Researcher: The target is a bacterial aspartyl/asparaginyl/proline hydroxylase domain-containing protein.

Target sequence: MQRNIVEYENSEQNDSPNLFMFVHLFYSNAIVTPHDGKELWGIGHPCSPHFGKMLPILQKLDIKSLIRVKANLYPYSGETLHEHGMHTDYEFPHYAALLSLNTCDGYTKLEDCTKVESIANRVVIFDASLKHCSTTTTSDFARINININYL

Starting minibinder: LRARVDPGDEVEILYNPDGSVKAIIIEKADNIVFDHDDPENYRFEFLPDGRIRLWLRLPDGSWLEFELPPAQ

Predicted structure:
Amino acid sequence: MQRNIVEYENSEQNDSPNLFMFVHLFYSNAIVTPHDGKELWGIGHPCSPHFGKMLPILQKLDIKSLIRVKANLYPYSGETLHEHGMHTDYEFPHYAALLSLNTCDGYTKLEDCTKVESIANRVVIFDASLKHCSTTTTSDFARINININYL
Amino acid sequence: LRARVDPGDEVEILYNPDGSVKAIIIEKADNIVFDHDDPENYRFEFLPDGRIRLWLRLPDGSWLEFELPPAQ
């Protein structure tokens, strides 16, 4: 039992409870995979009674072809800031507008490792089909943002 | 890569080495949401079932309250 765990449970692995996050999904665009394994564009729909509160934000950012709207909360991680894993939001070409709700020492790391810090009321717009990651925070109780994926 | 810019916004464009746009960073002149650096404009609570309840103050002075489960 212990030997199998040791092969994958080095202390540097991201098994820390500080590497999880909390999410609220306001709008979902499910990706439907056909029988041949190809991805299809899902039909987007509101999936929260609070989606209407996002409409003024979408209008101010002039976002029209919506894929997903999600609030993210990354808890305080003590004395060490942790990067979550590098990922793409979706594999097809698309954008993210990431609205930071609070200022903290956390950041968004882009594919070339450029770091964009969390500053309240800042929007970073980038190609979310390229690899990127988010972080925890050590300077606030939480890092909170709203991620908007669109075409 | 596109972005709407309104009067008073501060905009920074980050470029790739080949000159293409990597990212657009916008600091909006008016708050999209209230300043959540002020603890009077947000609060949160860990719930016994493992969710977080979050309150956000909106620009009209009202509160948005919703729950966030852990992501898997």

Modeller: All structures and binding effects here are model predictions, not measurements.

Researcher: With binder mutations A3L and L68I, does predicted binding go down?

Modeller: Yes, sharply. L68 lies against target F22, V23, H24 and A71; I68 keeps only F22, and the binder shifts. Isoleucine's earlier branching may fit poorly, though A3L, at the interface's edge, could contribute.

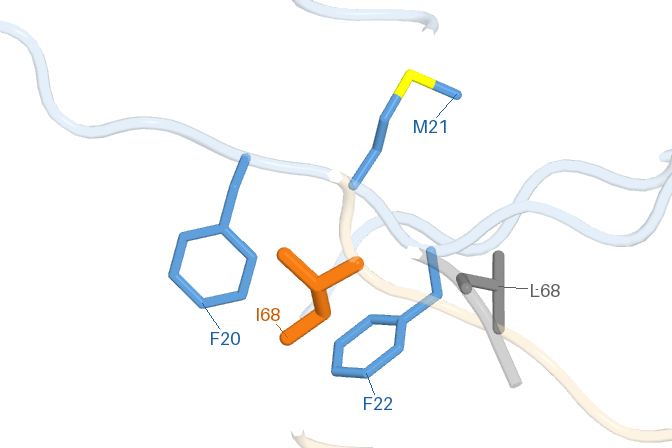
L68I by target F20, M21 and F22, with the old binder overlaid on the new pose (old side chain gray, new orange, target blue). In every panel, a dashed line is a polar contact in that particular model; a bond that most other predictions lack is treated as absent in the text.

Researcher: True or false: F44Y with E67W boosts predicted affinity.

Modeller: False; it falls. Y44 still meets target F141, and W67 keeps the backbone hydrogen bond to target H24, so the contacts don't explain it.

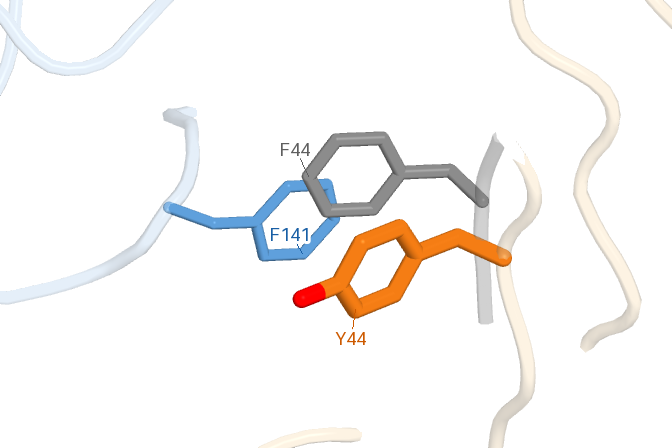
F44Y beside target F141.

Researcher: Would L1V, H36Y and E65Y help or hurt?

Modeller: Hurt badly, the model predicts. The shorter V1 keeps target Y95 but loses I125 and F126, possibly leaving that hydrophobic patch underfilled. Y36 gains target L101, and Y65's backbone bond moves from target H50 to H24.

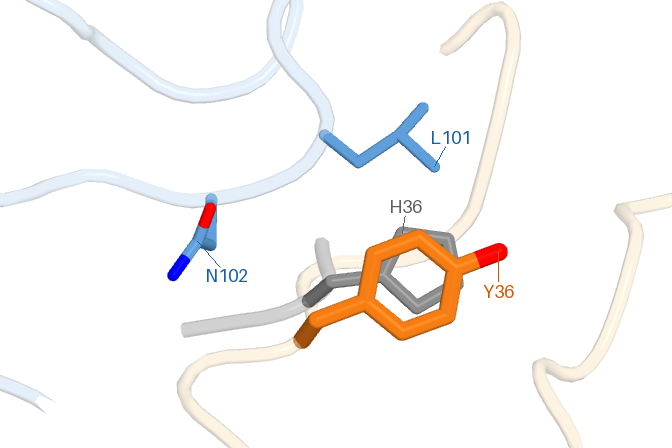
H36Y near target L101 and N102.

Researcher: Could A29V, E67I and P70R give a tighter hold?

Modeller: No, the predicted hold stays similar, and the incumbent, our best design so far, remains. V29 adds a backbone bond to target N121 and R70 reaches target F20, but binder K28 and D30 lose their N121 bonds, perhaps cancelling the gains.

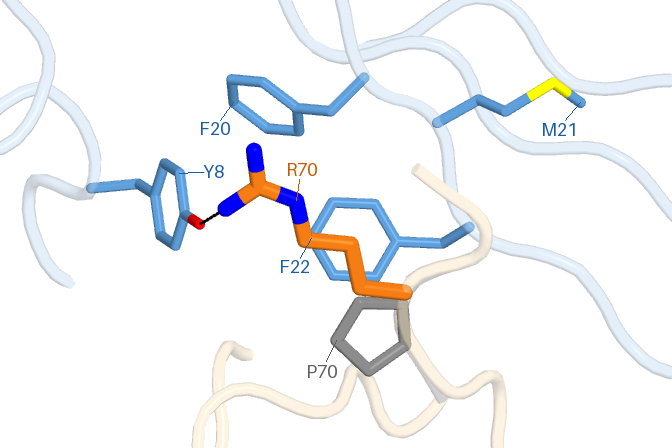
P70R with target Y8, F20, M21 and F22.

Researcher: Up, down or flat for E27M, I52L and E65Q?

Modeller: Far down, in the prediction. Neutral M27 cannot keep the salt bridge to target R122, L52 loses target L73, and Q65's backbone switches from target H50 to H24. The binder also shifts, blurring the cause.

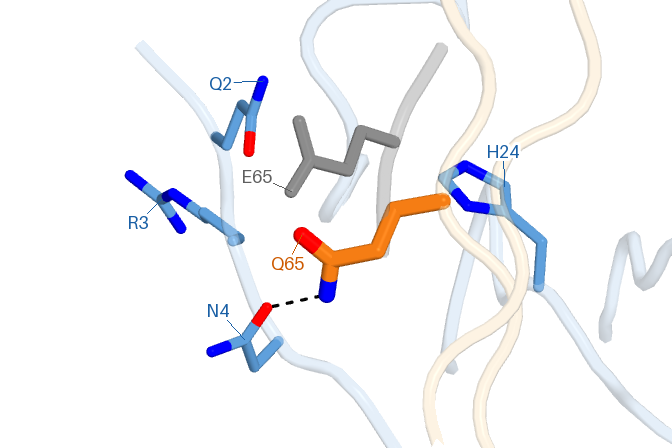
E65Q near target Q2, R3, N4 and H24, with the old binder overlaid.

Researcher: Do F66G and L68I lower predicted binding?

Modeller: Yes, greatly. Glycine has no side chain to replace F66's ring against target H24, F26, H50 and A71. The binder repositions, with I68 meeting target V6, Y8 and F22. Both mutations probably weaken this strand's anchoring.

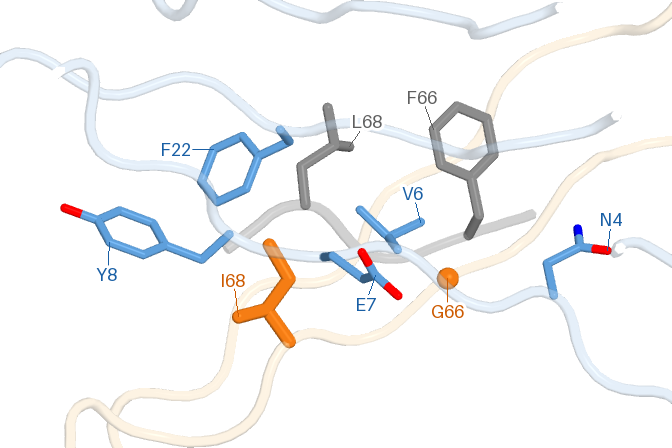
L68I and F66G near target N4, V6, Y8 and F22, with the old binder overlaid.

Researcher: True or false: F66L with P69E raises expected affinity.

Modeller: True, and this mutant becomes the incumbent. L66 keeps target H24, F26 and H50, so an aromatic ring appears unnecessary. Binder F44 and L68 gain target L73. E69 retains the backbone pairing with target V23 and, unlike proline, has an amide hydrogen, which may suit a strand. Neither mutation can be credited alone.

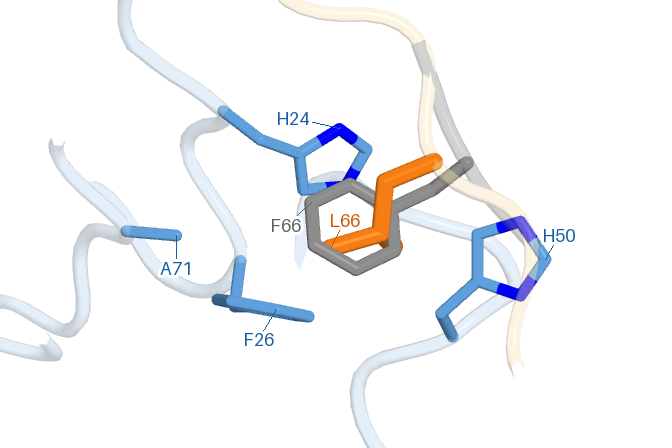
F66L among target H24, F26, H50 and A71.

Researcher: Do A23M, I25D and E27T help or hurt?

Modeller: They hurt predicted binding. M23 gains target V116 and V124. D25 takes over the salt bridge to target R122, which T27 only grazes, but gives up isoleucine's contact with V116. Moving the charge apparently doesn't compensate.

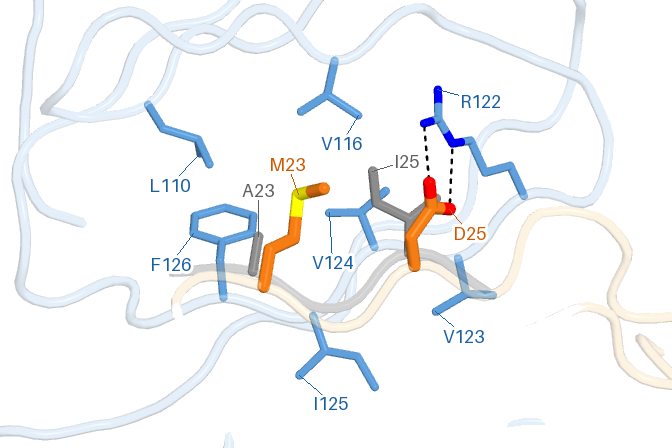
A23M and I25D near target V116, R122 and V124.

Researcher: Could F44D, L56F and A71P tighten the hold?

Modeller: Yes, the modelled hold is tighter, and all three join the incumbent. The larger F56 keeps target L101 and adds I144, plausibly filling hydrophobic space. P71 trades target M21 and V23 for F20. D44 gives up target L73, F141 and A142, so the gain comes despite lost contacts.

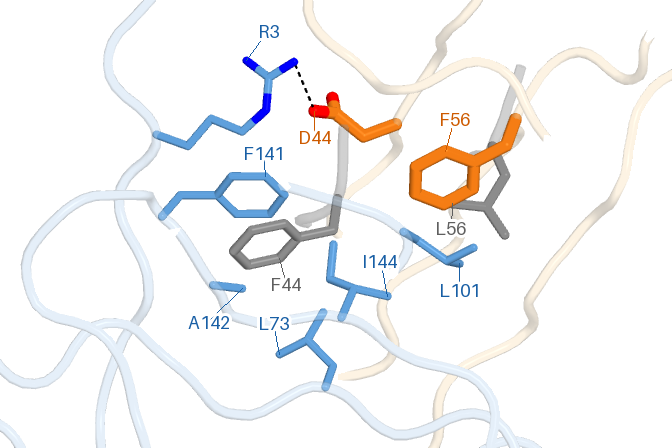
F44D and L56F near target L73, L101, F141 and I144.

Researcher: Up, down or flat with R4Q, I25K and E69Y?

Modeller: Predicted binding is steeply down. K25 puts a positive charge beside target R122, a likely repulsion. Q4 swaps target Q59 and D62 for K60, while Y69 preserves the backbone pairing.

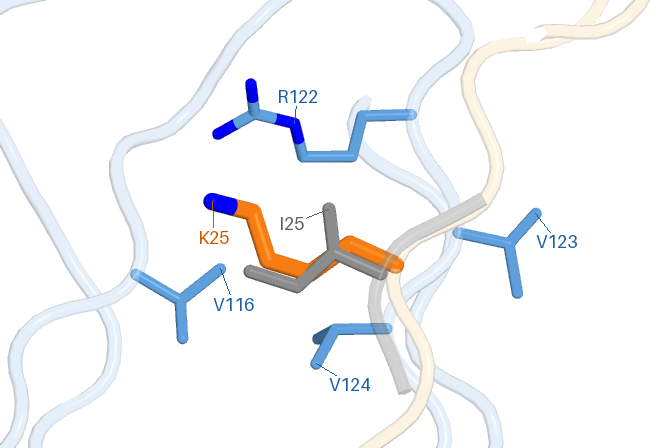
I25K with target V116, R122, V123 and V124.

Researcher: Does computed binding drop with L1M and D44E?

Modeller: Yes, a long way. M1 keeps leucine's partners, and E44 merely brushes target F141. Binder N31 loses its hydrogen bond to target N121, but the contacts offer no clear cause for so large a drop.

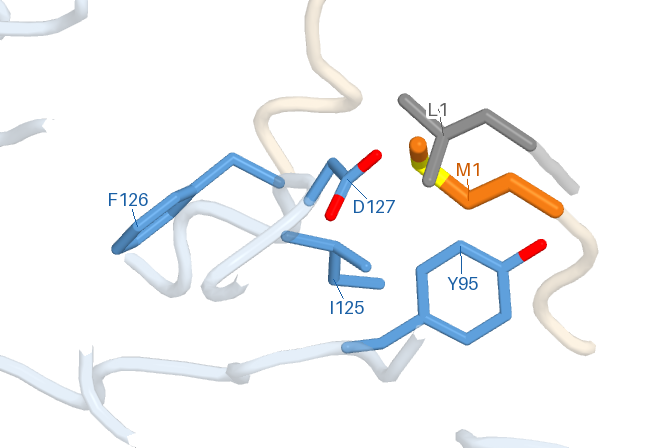
L1M with target Y95, I125, F126 and D127.

Researcher: True or false: K22M with L68F improves predicted affinity.

Modeller: False; it drops heavily. Uncharged M22 loses the salt bridge to target D112 and the hydrogen bond to target T114. F68 keeps leucine's partners and adds target N72, though its bulk might crowd the site.

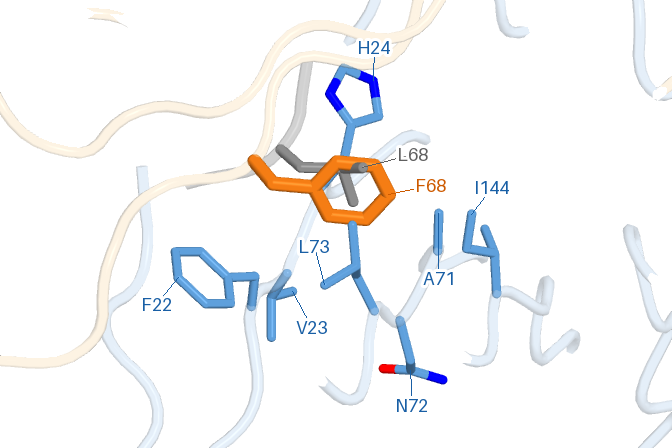
L68F among target F22, V23, H24, A71, N72 and L73.

Researcher: Would F56L and S62G help or hurt?

Modeller: Hurt, by the prediction. Returning to leucine loses target I144, and G62 lacks the hydroxyl that bonded to target K53. This fits a benefit from F56 without isolating it.

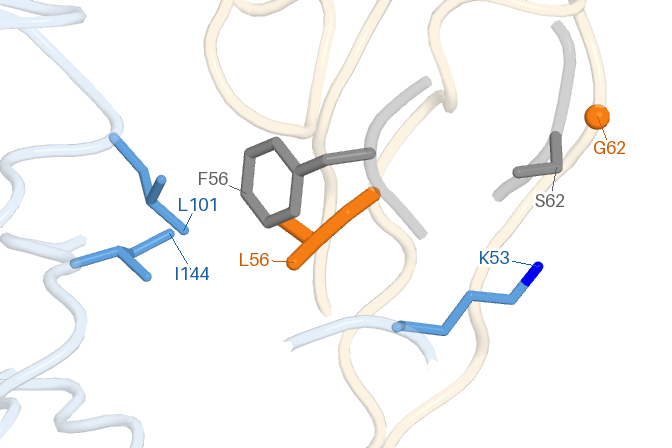
F56L and S62G with target K53, L101 and I144.

Researcher: Could I26L and E69A strengthen the grip?

Modeller: No, the expected grip is similar, so the incumbent stays. L26 and A69 keep their backbone bonds to target V123 and V23, respectively. Those bonds use no side-chain atoms, which may explain the tolerance.

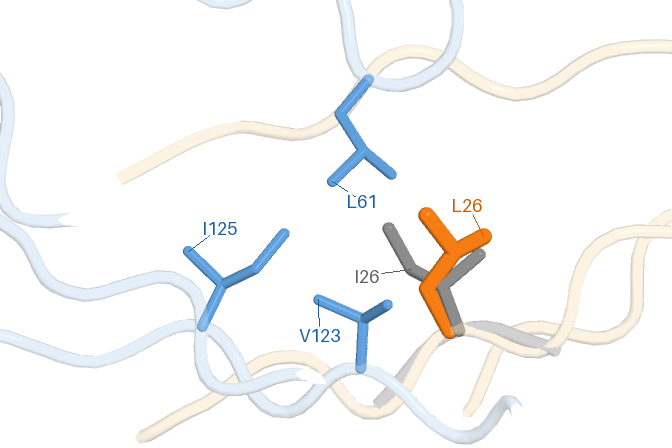
I26L near target L61, V123 and I125.

Researcher: Up, down or flat for E27V and F46A?

Modeller: Far down, the model says. V27 forfeits the salt bridge to target R122, A46 no longer reaches target F141, and the binder shifts. Either loss could matter.

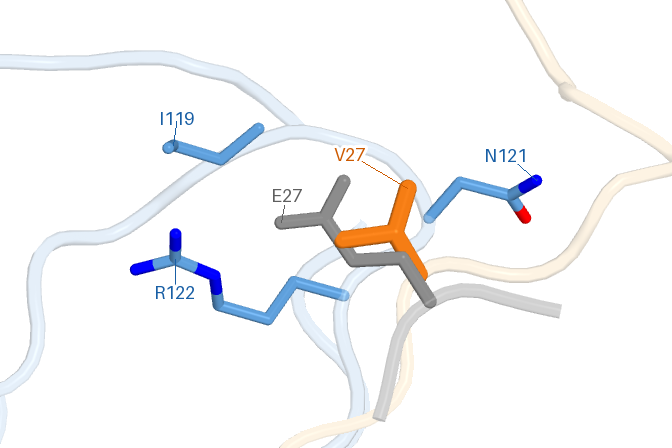
E27V near target I119, N121 and R122.

Researcher: After I24Q, E27Y and F56N, does predicted binding decline?

Modeller: Yes. Q24 keeps its backbone pairing with target I125 and adds side-chain contact. But Y27 rests against target N121 and R122 without a salt bridge, and small, polar N56 loses target I144 and hardly reaches L101.

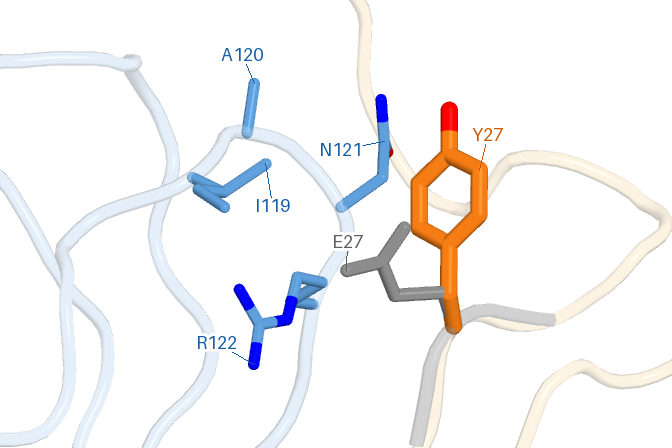
E27Y with target I119, A120, N121 and R122.

Researcher: Which design comes out best overall?

Modeller: The one carrying F44D, L56F, F66L, P69E and A71P, predicted to bind far better than the start, with a confidently modelled interface.

Final sequence: LRARVDPGDEVEILYNPDGSVKAIIIEKADNIVFDHDDPENYRDEFLPDGRIRLWFRLPDGSWLELELEPPQ

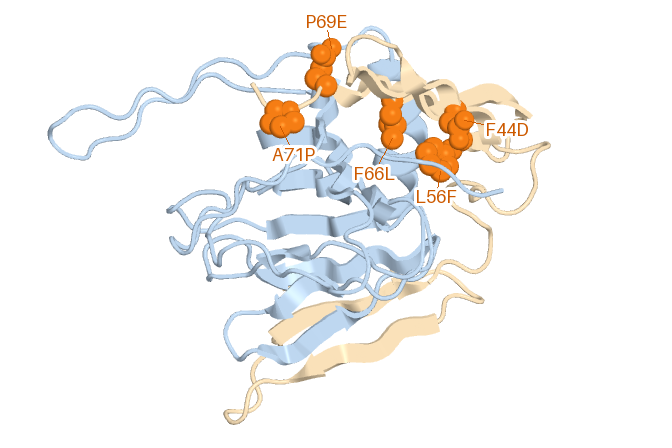
The final complex, target pale blue and binder pale orange, with side chains changed from the start as orange spheres.

Researcher: What does this target want from a binder?

Modeller: The predictions favor two strands paired to the target's backbone: binder 24 and 26 with target I125 and V123, and binder 67 and 69 with target H24 and V23. Some side-chain changes there seem tolerated.

They also favor fitted hydrophobic side chains: binder L1 on target Y95, I125 and F126; F46 on F141; F56 on L101 and I144; L66 on F26; and L68 around F22 to H24. Charges should be complementary, with binder K22 at target D112 and binder E27 at target R122.

Avoid charge at binder 25, neutral residues at 22 or 27, smaller side chains at 46 or 56, glycine at 66, and isoleucine or phenylalanine at 68. Every mutant with one of these has weaker predicted binding, though each carries other mutations too, so individual effects remain inferences.